# Fitting a nanobody to a Bacteroides DUF3850 protein

A loop tryptophan is the landmark of this site on the target, a DUF3850 domain-containing protein from Bacteroides. All three binding loops (CDRs) of the starting design, a 116-residue nanobody, touch it. No experimental measurements are involved: structures and binding effects alike are computational predictions.

Target sequence: MKHLIEVMFADAIPNFKLTITNIVMNHELKTWPPYYQAIIDGKKRFEIRKNDRCFSVGDVLRLREYDPIKEYDPITEKYTGRYCYVRVDYVLSDFLALEEDYVAMSITLIN

Starting nanobody: QVQLQESGGGLVQAGGSLRLSCVASGRTSSDALMVWFRQAPGKERKFVAAILFGRTRYAESVKGRFTISRDNAKNTVHLQMNSLKPEDTAVYYCHSEYEPTDDEYWGKGTQVTVSS

Predicted complex (target, then binder):
């Protein structure tokens, strides 16, 4: 159903493609399963990360659920297939309680 | 910002046992993926055992003989090695990963030598 609707409107509604392609994903992060679940449950509304990607307010993060112990399973995929998008609403950097090069970020799920 | 130090290696006769320890210091967490690797002379580093959130994995060559365990109060991971064989001779490395960094951390290794 969705694919047929997209095909029918692809040339007639050019802004529809631009709207879909204008989702700005700034960064993609591996998110371990318990943390991923807490985020989608609305319990974990922050991320603490090494700032190796220059995180900024307004960034959109793609959080991909990733189970690192599956590297050591025979013939398995470490990415579970779940993912979500979050927007960075606030960045705490250069803070005494954070190790240098780390940031704490408030995040909001994007549906 | 994580330092890993292995201990407990040494010389042991075939059929014997050793218990390796890996102490993590610095920015440590009970949530880390902790892994033992080993490297025999002239060979590539190979997976031995892993632990994460109480879940464990073992290489086929050590399954049933080695046991990985974790003491979160001491930030220590152990590898109990039983029924040792000469082919278990290697430098054993402790390895950790933490979600926030995407970085990998390695210890300096501890030598295990199993004589026949």
């Amino acid at each position: 159903m969705k694919h047929l609707i997209e095909v029918m409107f692809a040339d007639a509604i050019p802004n529809f493609k631009l709207t879909i392609t204008n989702i700005v994903m700034n960064h993609e992060l591996k998110t371990w399963p318990p943390y991923y679940q807490a985020i989608i449950d609305g319990k974990k509304r922050f991320e603490i990360r090494k700032n190796d990607r220059c995180f900024s307010v307004g960034d959109v993060l793609r959080l991909r659920e990733y189970d690192p112990i599956k590297e050591y399973d025979p013939i398995t995929e470490k990415y579970t297939g779940r993912y979500c998008y979050v927007r960075v609403d606030y960045v705490l950097s250069d803070f005494l309680a954070l190790e240098e090069d780390y940031v704490a970020m408030s995040i909001t799920l994007i549906n | 910002q994580v330092q890993l130090q292995e201990s407990g290696g040494g010389l042991v006769q075939a059929g014997g046992s050793l218990r390796l320890s890996c102490v993590a210091s610095g920015r440590t967490s009970s949530d880390a993926l902790m892994v033992w690797f080993r490297q025999a002379p002239g060979k590539e580093r190979k997976f031995v055992a892993a632990i994460l959130f109480g879940r464990t994995r073992y290489a086929e060559s050590v399954k049933g003989r080695f046991t990985i365990s974790r003491d979160n109060a001491k930030n220590t991971v152990h590898l109990q090695m039983n029924s040792l064989k000469p082919e278990d001779t290697a430098v054993y490395y402790c390895h950790s990963e933490y979600e926030p960094t995407d970085d990998e951390y390695w210890g300096k290794g501890t030598q295990v030598t199993v004589s026949s």

Numbering runs sequentially along each chain, not by an antibody scheme, and residues belong to the binder unless labelled as the target's. The tryptophan is target W32. Near it, CDR3 meets target Y35 and the strand from target E47 to K50, while CDR1, CDR2 and the framework cover the loop around target I69. Each mutant is built from, and compared with, the best design so far: the incumbent.

## CDR3 beside the tryptophan, CDR2 on the loop

The first mutant is E97->R + E99->Y, in CDR3. E97 only grazes target W32. E99 lies against target W32 and Y35, hydrogen-bonds to the tryptophan's backbone and pairs with target R49, but sits near the like charge of target E47. When these substitutions are introduced, the predicted complex is tighter, and the mutant becomes the incumbent. Y99 rests on target T31, W32 and Y35 and hydrogen-bonds to target E47 and R49, while R97 forms a salt bridge with target E71. Tyrosine plausibly removes a repulsion while still serving the charged pair, though either substitution could account for the gain.

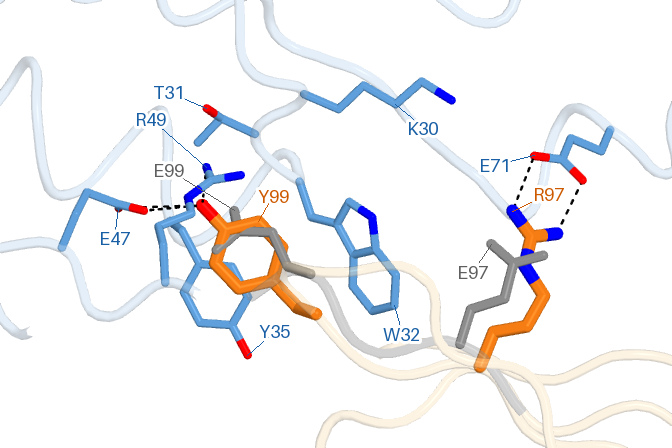
E99->Y + E97->R near target W32, Y35, E47, R49 and E71, with old side chains gray, new ones orange and target residues blue. Only one of the repeated predictions is pictured each time, with dashes for its possible hydrogen bonds; the text goes by what most predictions agree on, which may be fewer bonds.

R55->W + Y99->V changes that tyrosine and a CDR2 arginine that pairs with target D67 and leans on target I69. Relative to the incumbent, this makes a far poorer predicted binder. The mutant cannot be placed reliably on the target, so blaming the missing charge or ring is only an inference.

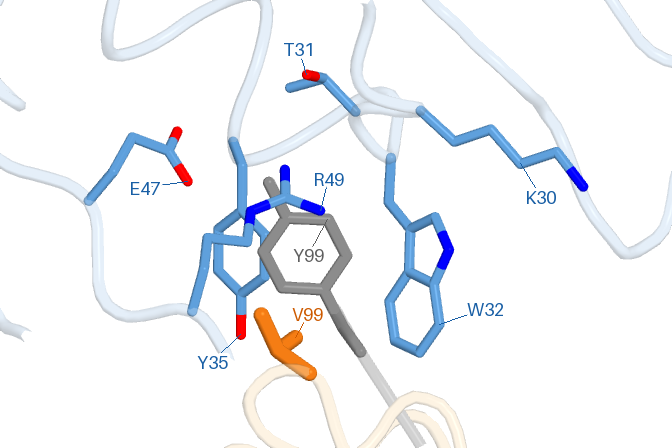
Y99->V among target T31, W32, Y35, E47 and R49.

In R57->N + P100->V, the outgoing CDR2 arginine touches target I69 and pairs with target D73, and the CDR3 proline rests on target R49. The binder bearing both is predicted to engage the target more tightly, and takes over as incumbent. N57 hydrogen-bonds to the backbone of target I69. V100 fits against target I48 and Y102, with a main-chain hydrogen bond to target K50, and H95 and R97 gain bonds to target Y72. Both substitutions may help: a short amide suits an exposed backbone, and valine suits pairing with a strand.

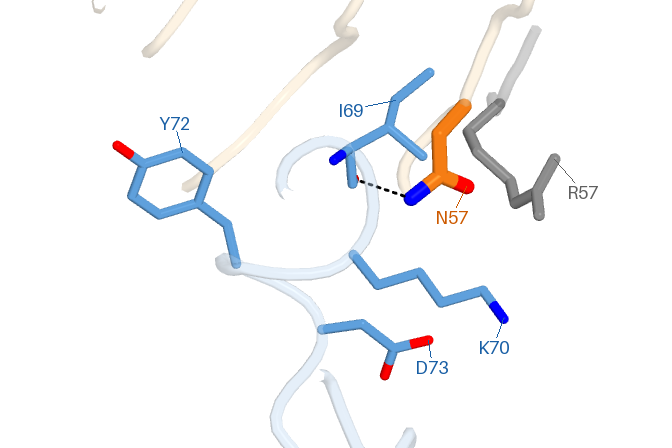
R57->N beside target I69, K70, Y72 and D73.

Y98->W + Y99->Q + D103->S alters Y98, which brushes target W32, Y99 in its niche, and D103, which pairs with target K50. With these introduced, the modelled complex is weaker. Q99 keeps most of the tyrosine's neighbours and bonds to the backbone of target W32, but loses the hydrogen bonds to target E47 and R49. S103 finds no lasting partner. Either loss could matter.

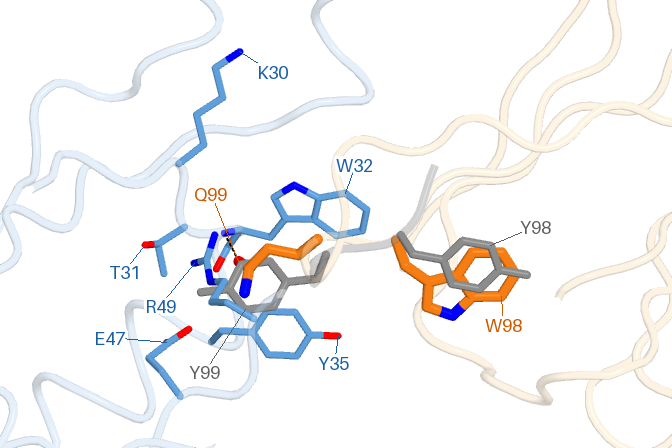
Y99->Q + Y98->W near target W32, Y35, E47 and R49.

T56->M + N57->F replaces a threonine at the fringe of target I69 and the asparagine bonded to that residue's backbone. Compared with the incumbent, the result is a poorer predicted binder. The nanobody shifts, M56 makes no stable contact, and F57 lies against target I69. A phenyl ring cannot supply the amide's hydrogen bond, which probably contributes.

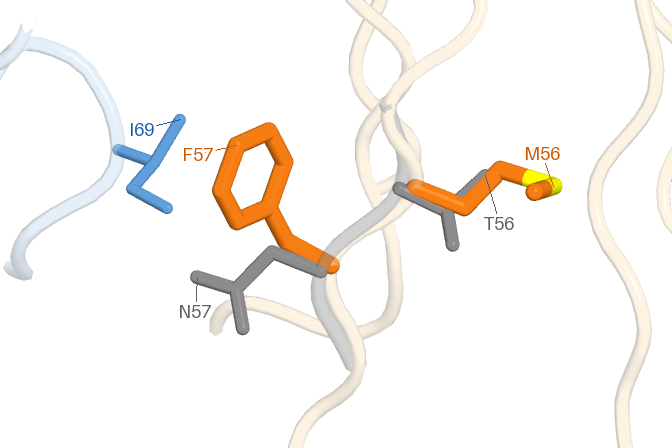
N57->F + T56->M at target I69, with the old binder laid onto the new pose.

## Around the flanks of the tryptophan

R97->Q + Y98->Q + V100->S involves R97, linked to target E71 and Y72, the peripheral Y98, and V100, set against target I48 and Y102. This mutant is expected to engage the target about as tightly as the incumbent, which stays. Q97 loses the arginine's links, while S100 keeps the main-chain bond to target K50 and adds a hydrogen bond to the backbone of target I48. Gains and losses may cancel.

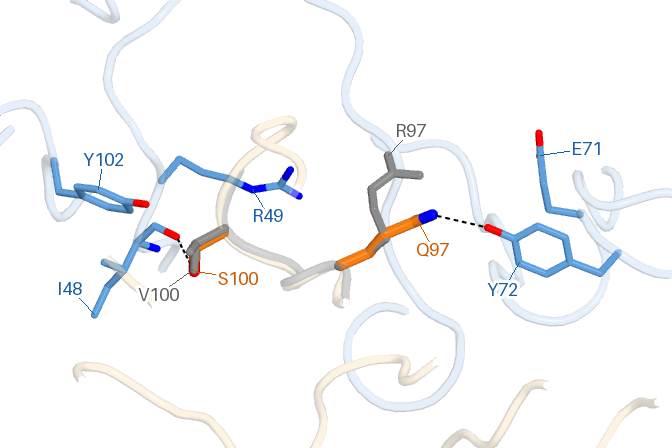
V100->S + R97->Q with target I48, E71, Y72 and Y102.

In Y98->Q + T101->S, the old tyrosine skims target W32 and the threonine rests on target K50. When both are replaced, the predicted complex is essentially no different, and the pair is not kept. The new residues make the same contacts, suggesting that neither the ring nor the threonine's methyl group adds much.

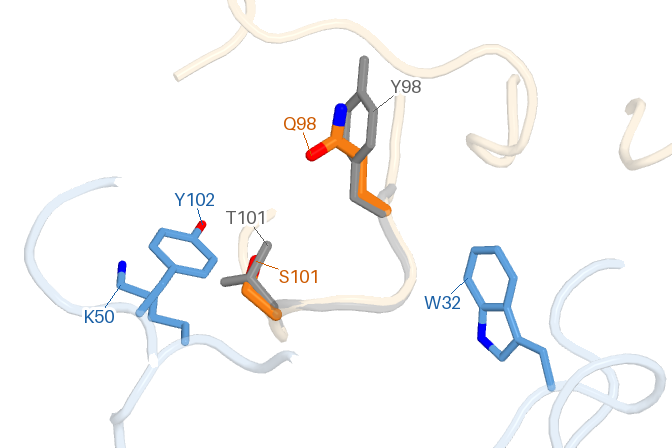
T101->S + Y98->Q with target W32, K50 and Y102.

L33->I + Y98->W changes a CDR1 leucine lying on target P68 and I69, along with the same peripheral tyrosine. Relative to the incumbent, it makes a much poorer predicted binder. The contacts are unchanged and do not explain this. Isoleucine branches closer to the backbone and may fit awkwardly, but the bulky W98 cannot be excluded.

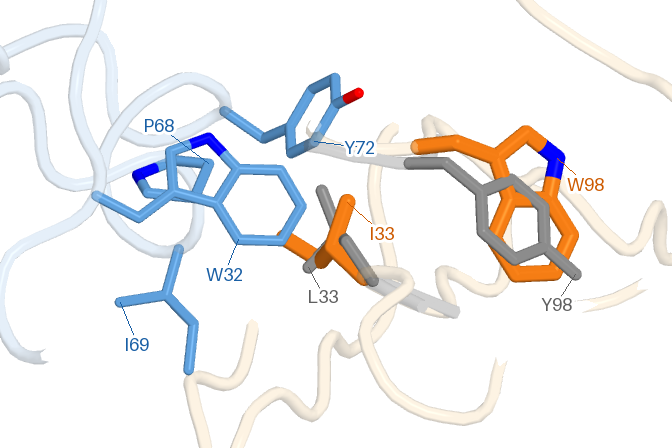
L33->I + Y98->W near target W32, P68 and I69.

T56->S + Y98->H swaps residues that hardly reach target I69 and W32, respectively. The binder bearing them is predicted to engage less tightly than the incumbent. Both new side chains remain marginal, but H95 and R97 let go of target Y72. The effect may be indirect, though similar losses accompanied the mutants that tied.

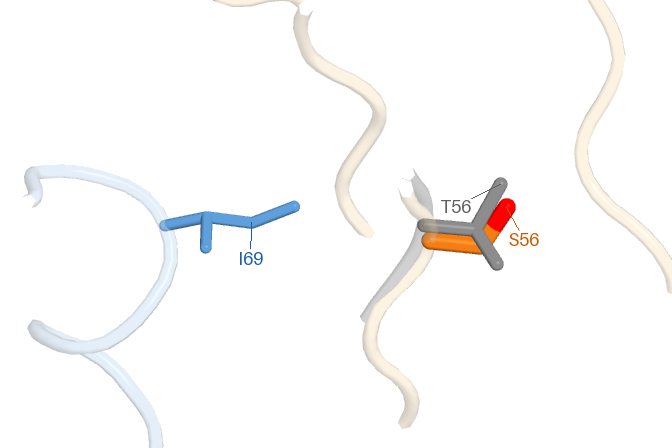
T56->S beside target I69.

L52->I + N57->Y + Y99->F replaces the CDR2 leucine on target W32 and P68, the asparagine bonded to target I69, and the tyrosine bonded to target E47 and R49. With all three introduced, the computed complex is far weaker, and no trustworthy pose emerges. Phenylalanine lacks the hydroxyl that probably serves those charged residues, but this mutant cannot separate that loss from the CDR2 changes.

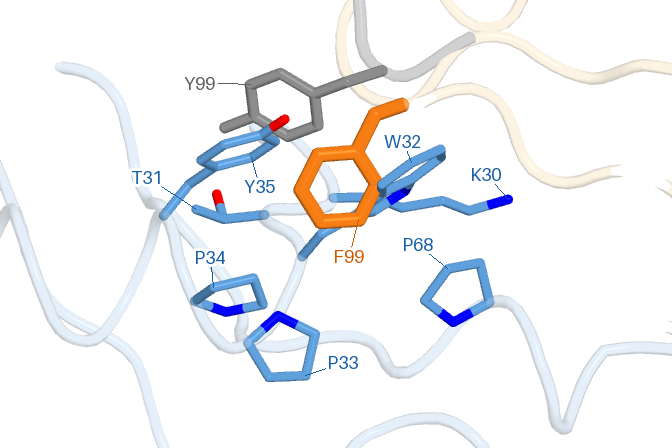
Y99->F near target T31, W32 and Y35, with the mutant laid onto the earlier design's pose.

## The face over the target's I69 loop

In I51->V + H95->N + R97->W, I51 scarcely meets target I69, H95 and R97 hydrogen-bond to target Y72, and R97 also pairs with target E71. The mutant is predicted to engage far less tightly than the incumbent. V51 stays marginal and W97 settles against target W32, Y66 and P68, but N95 has no steady partner, and V35, F37 and F47 leave target Y72. The added aromatic contact apparently does not repay the lost polar ones.

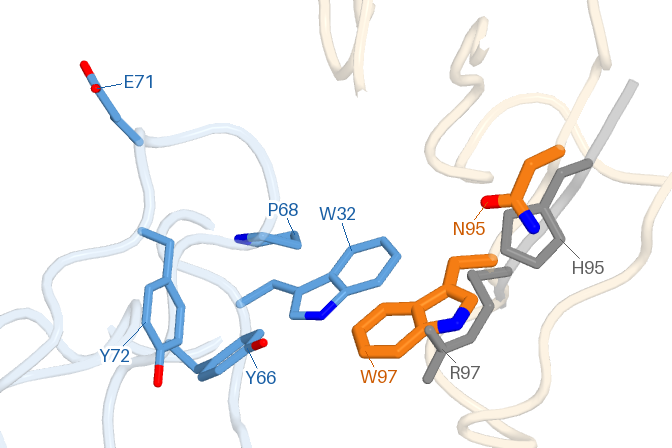
R97->W + H95->N among target W32, Y66, P68, E71 and Y72.

A50->I + L52->Q + Y98->F changes the leucine on target W32 and P68, plus light contacts with target I69 and W32. Against the incumbent, this makes a far poorer predicted binder. The pose moves: I50 presses on target I69, and Q52 gives up the leucine's contacts to hydrogen-bond with target Y35. A polar amide likely suits the tryptophan and proline badly, and extra bulk at 50 may add to the displacement.

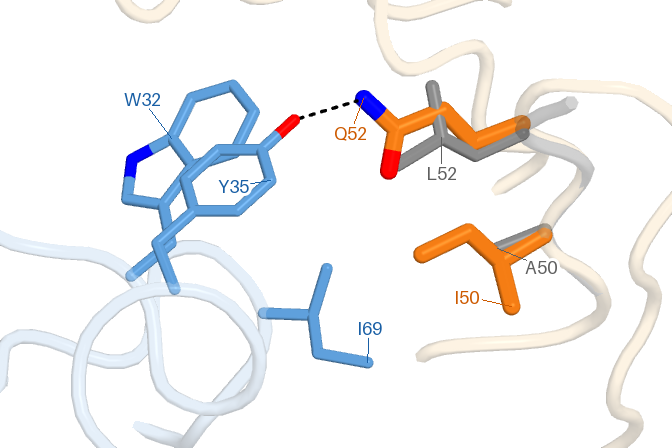
L52->Q + A50->I near target W32, Y35 and I69, with the old binder laid onto the new pose.

N57->Y + D102->M replaces the asparagine on target I69 and an aspartate near the like-charged target D52. When these are introduced, the predicted complex is weaker. M102 touches target K30, and Y57 lies on target I69 without the backbone hydrogen bond. As with F57, a ring seems a poor exchange for that bond, even with a repulsion removed elsewhere.

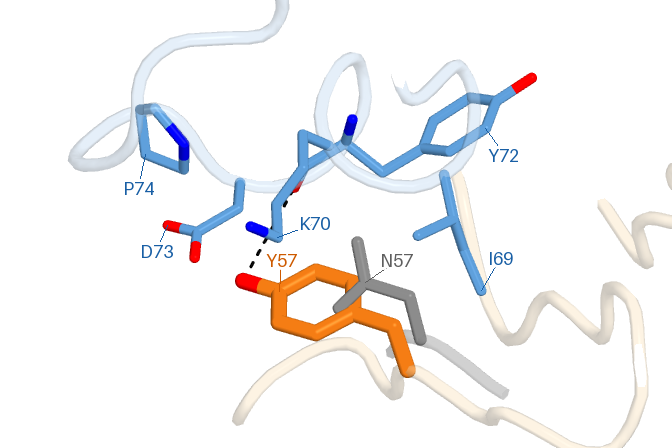
N57->Y beside target I69, K70, Y72 and D73.

## The target's W32 and Y35 and their charged neighbours

Y99->I + D102->R replaces the tyrosine beside target W32 and Y35 and reverses the charge near target D52. Relative to the incumbent, it gives a far poorer predicted binder. There is no dependable pose to interpret, but isoleucine offers neither ring nor hydroxyl, and the result echoes the V99 mutant.

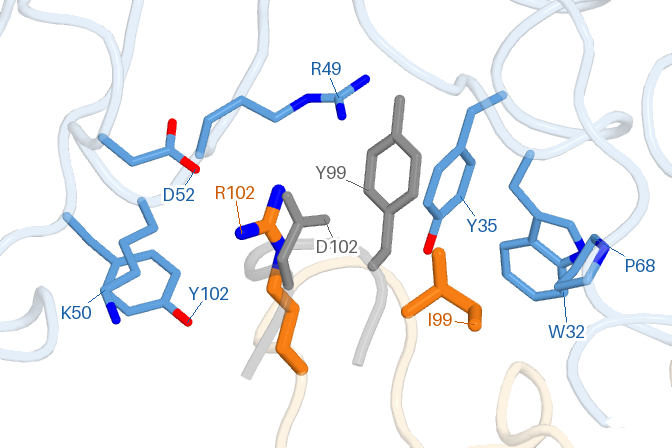
Y99->I + D102->R with target W32, Y35, R49 and D52.

F53->L + Y99->L exchanges two rings: F53 of CDR2, on target W32, P34 and Y35, and Y99 in its niche. The binder bearing both leucines is expected to engage far less tightly. L53 keeps only target P34, and L99 keeps target W32 and Y35 without reaching target E47 or R49. Hydrophobic contact alone seems insufficient at 99.

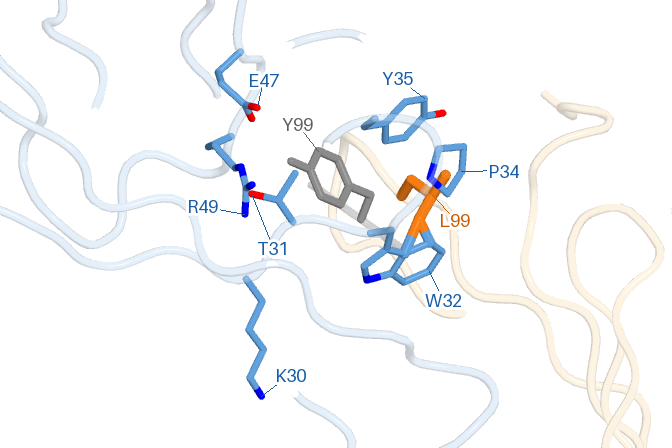
Y99->L among target W32, Y35, E47 and R49.

L33->A + F53->Q + T101->S changes the leucine on target P68 and I69, the phenylalanine on target W32, P34 and Y35, and the threonine on target K50. With these introduced, the predicted complex is tighter, and all three pass into the incumbent. A33 touches target W32 and P68, Q53 merely grazes target Y35, and S101 stays on target K50. A50 and L52 now meet target I69, while V35, F37 and F47 leave target Y72, with F47 moving to target E71. A smaller residue at 33 may let the surfaces seat better, although no mutant isolates it.

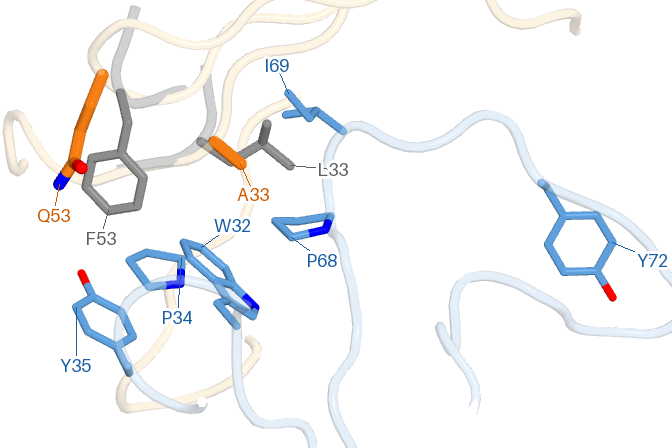
L33->A + F53->Q near target W32, P34, Y35, P68 and I69.

R55->M + Y99->K replaces the arginine paired with target D67 and the tyrosine bonded to target E47 and R49. Relative to the new incumbent, this makes a far poorer predicted binder. M55 trades its salt bridge for contact with target P34. K99 pairs with target E47 but approaches the positive target K44 and R49, so repulsion probably offsets the attraction.

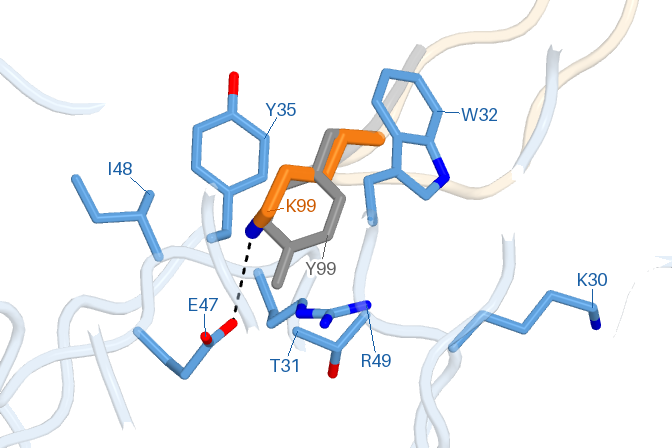
Y99->K among target W32, Y35, E47 and R49.

In R97->E + Y98->Q + V100->S, the outgoing arginine now lies on target W32 and hydrogen-bonds to target Y66, close to target K30 and K78. Y98 skims target W32, and V100 touches target I48 and Y102. The mutant is predicted to engage less tightly than the incumbent. E97 keeps target Y66 and pairs with target K78 but leaves target W32. S100 again bonds to the strand's backbone, and D102 switches from target K30 to target R53. Lost packing may outweigh the better charge match.

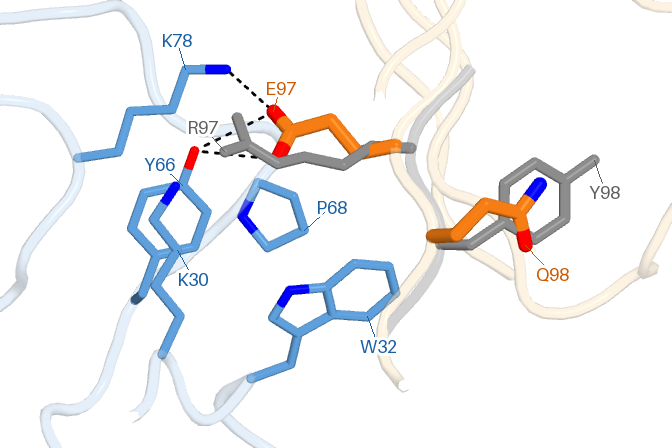
R97->E + Y98->Q with target K30, W32, Y66 and K78.

## The whole interface

The best design carries L33->A + F53->Q + R57->N + E97->R + E99->Y + P100->V + T101->S and is predicted to bind far better than the starting nanobody.

Final sequence: QVQLQESGGGLVQAGGSLRLSCVASGRTSSDAAMVWFRQAPGKERKFVAAILQGRTNYAESVKGRFTISRDNAKNTVHLQMNSLKPEDTAVYYCHSRYYVSDDEYWGKGTQVTVSS

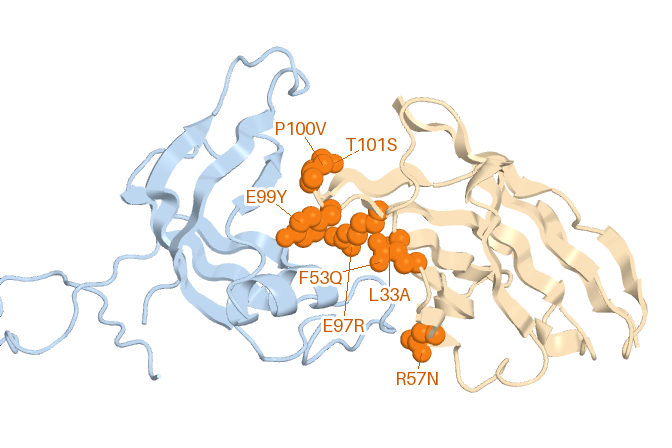
The final complex, with the target pale blue, the binder pale orange and side chains that differ from the start as orange spheres.

Substitutions always came in groups, so preferences at single positions are inferred. The predictions most consistently favor tyrosine at 99, with its ring against target W32 and Y35 and hydrogen bonds to target E47 and R49. On the target's loop they favor a hydrophobic leucine at 52, arginine at 55 for target D67, and a short amide at 57 for the backbone of target I69. Position 100 should maintain main-chain pairing with target K50, as valine does. Alanine at 33 and arginine at 97 suit the final fit, whereas a ring at 53 and framework contact with target Y72 appear dispensable.

The predictions argue against aliphatic or charged replacements at 99, rings at 57, a polar residue at 52, removing the charge at 55, and possibly isoleucine at 33. Nothing tried at 98 shows a benefit, and a new salt bridge or larger side chain is best avoided when it costs existing packing or hydrogen bonds.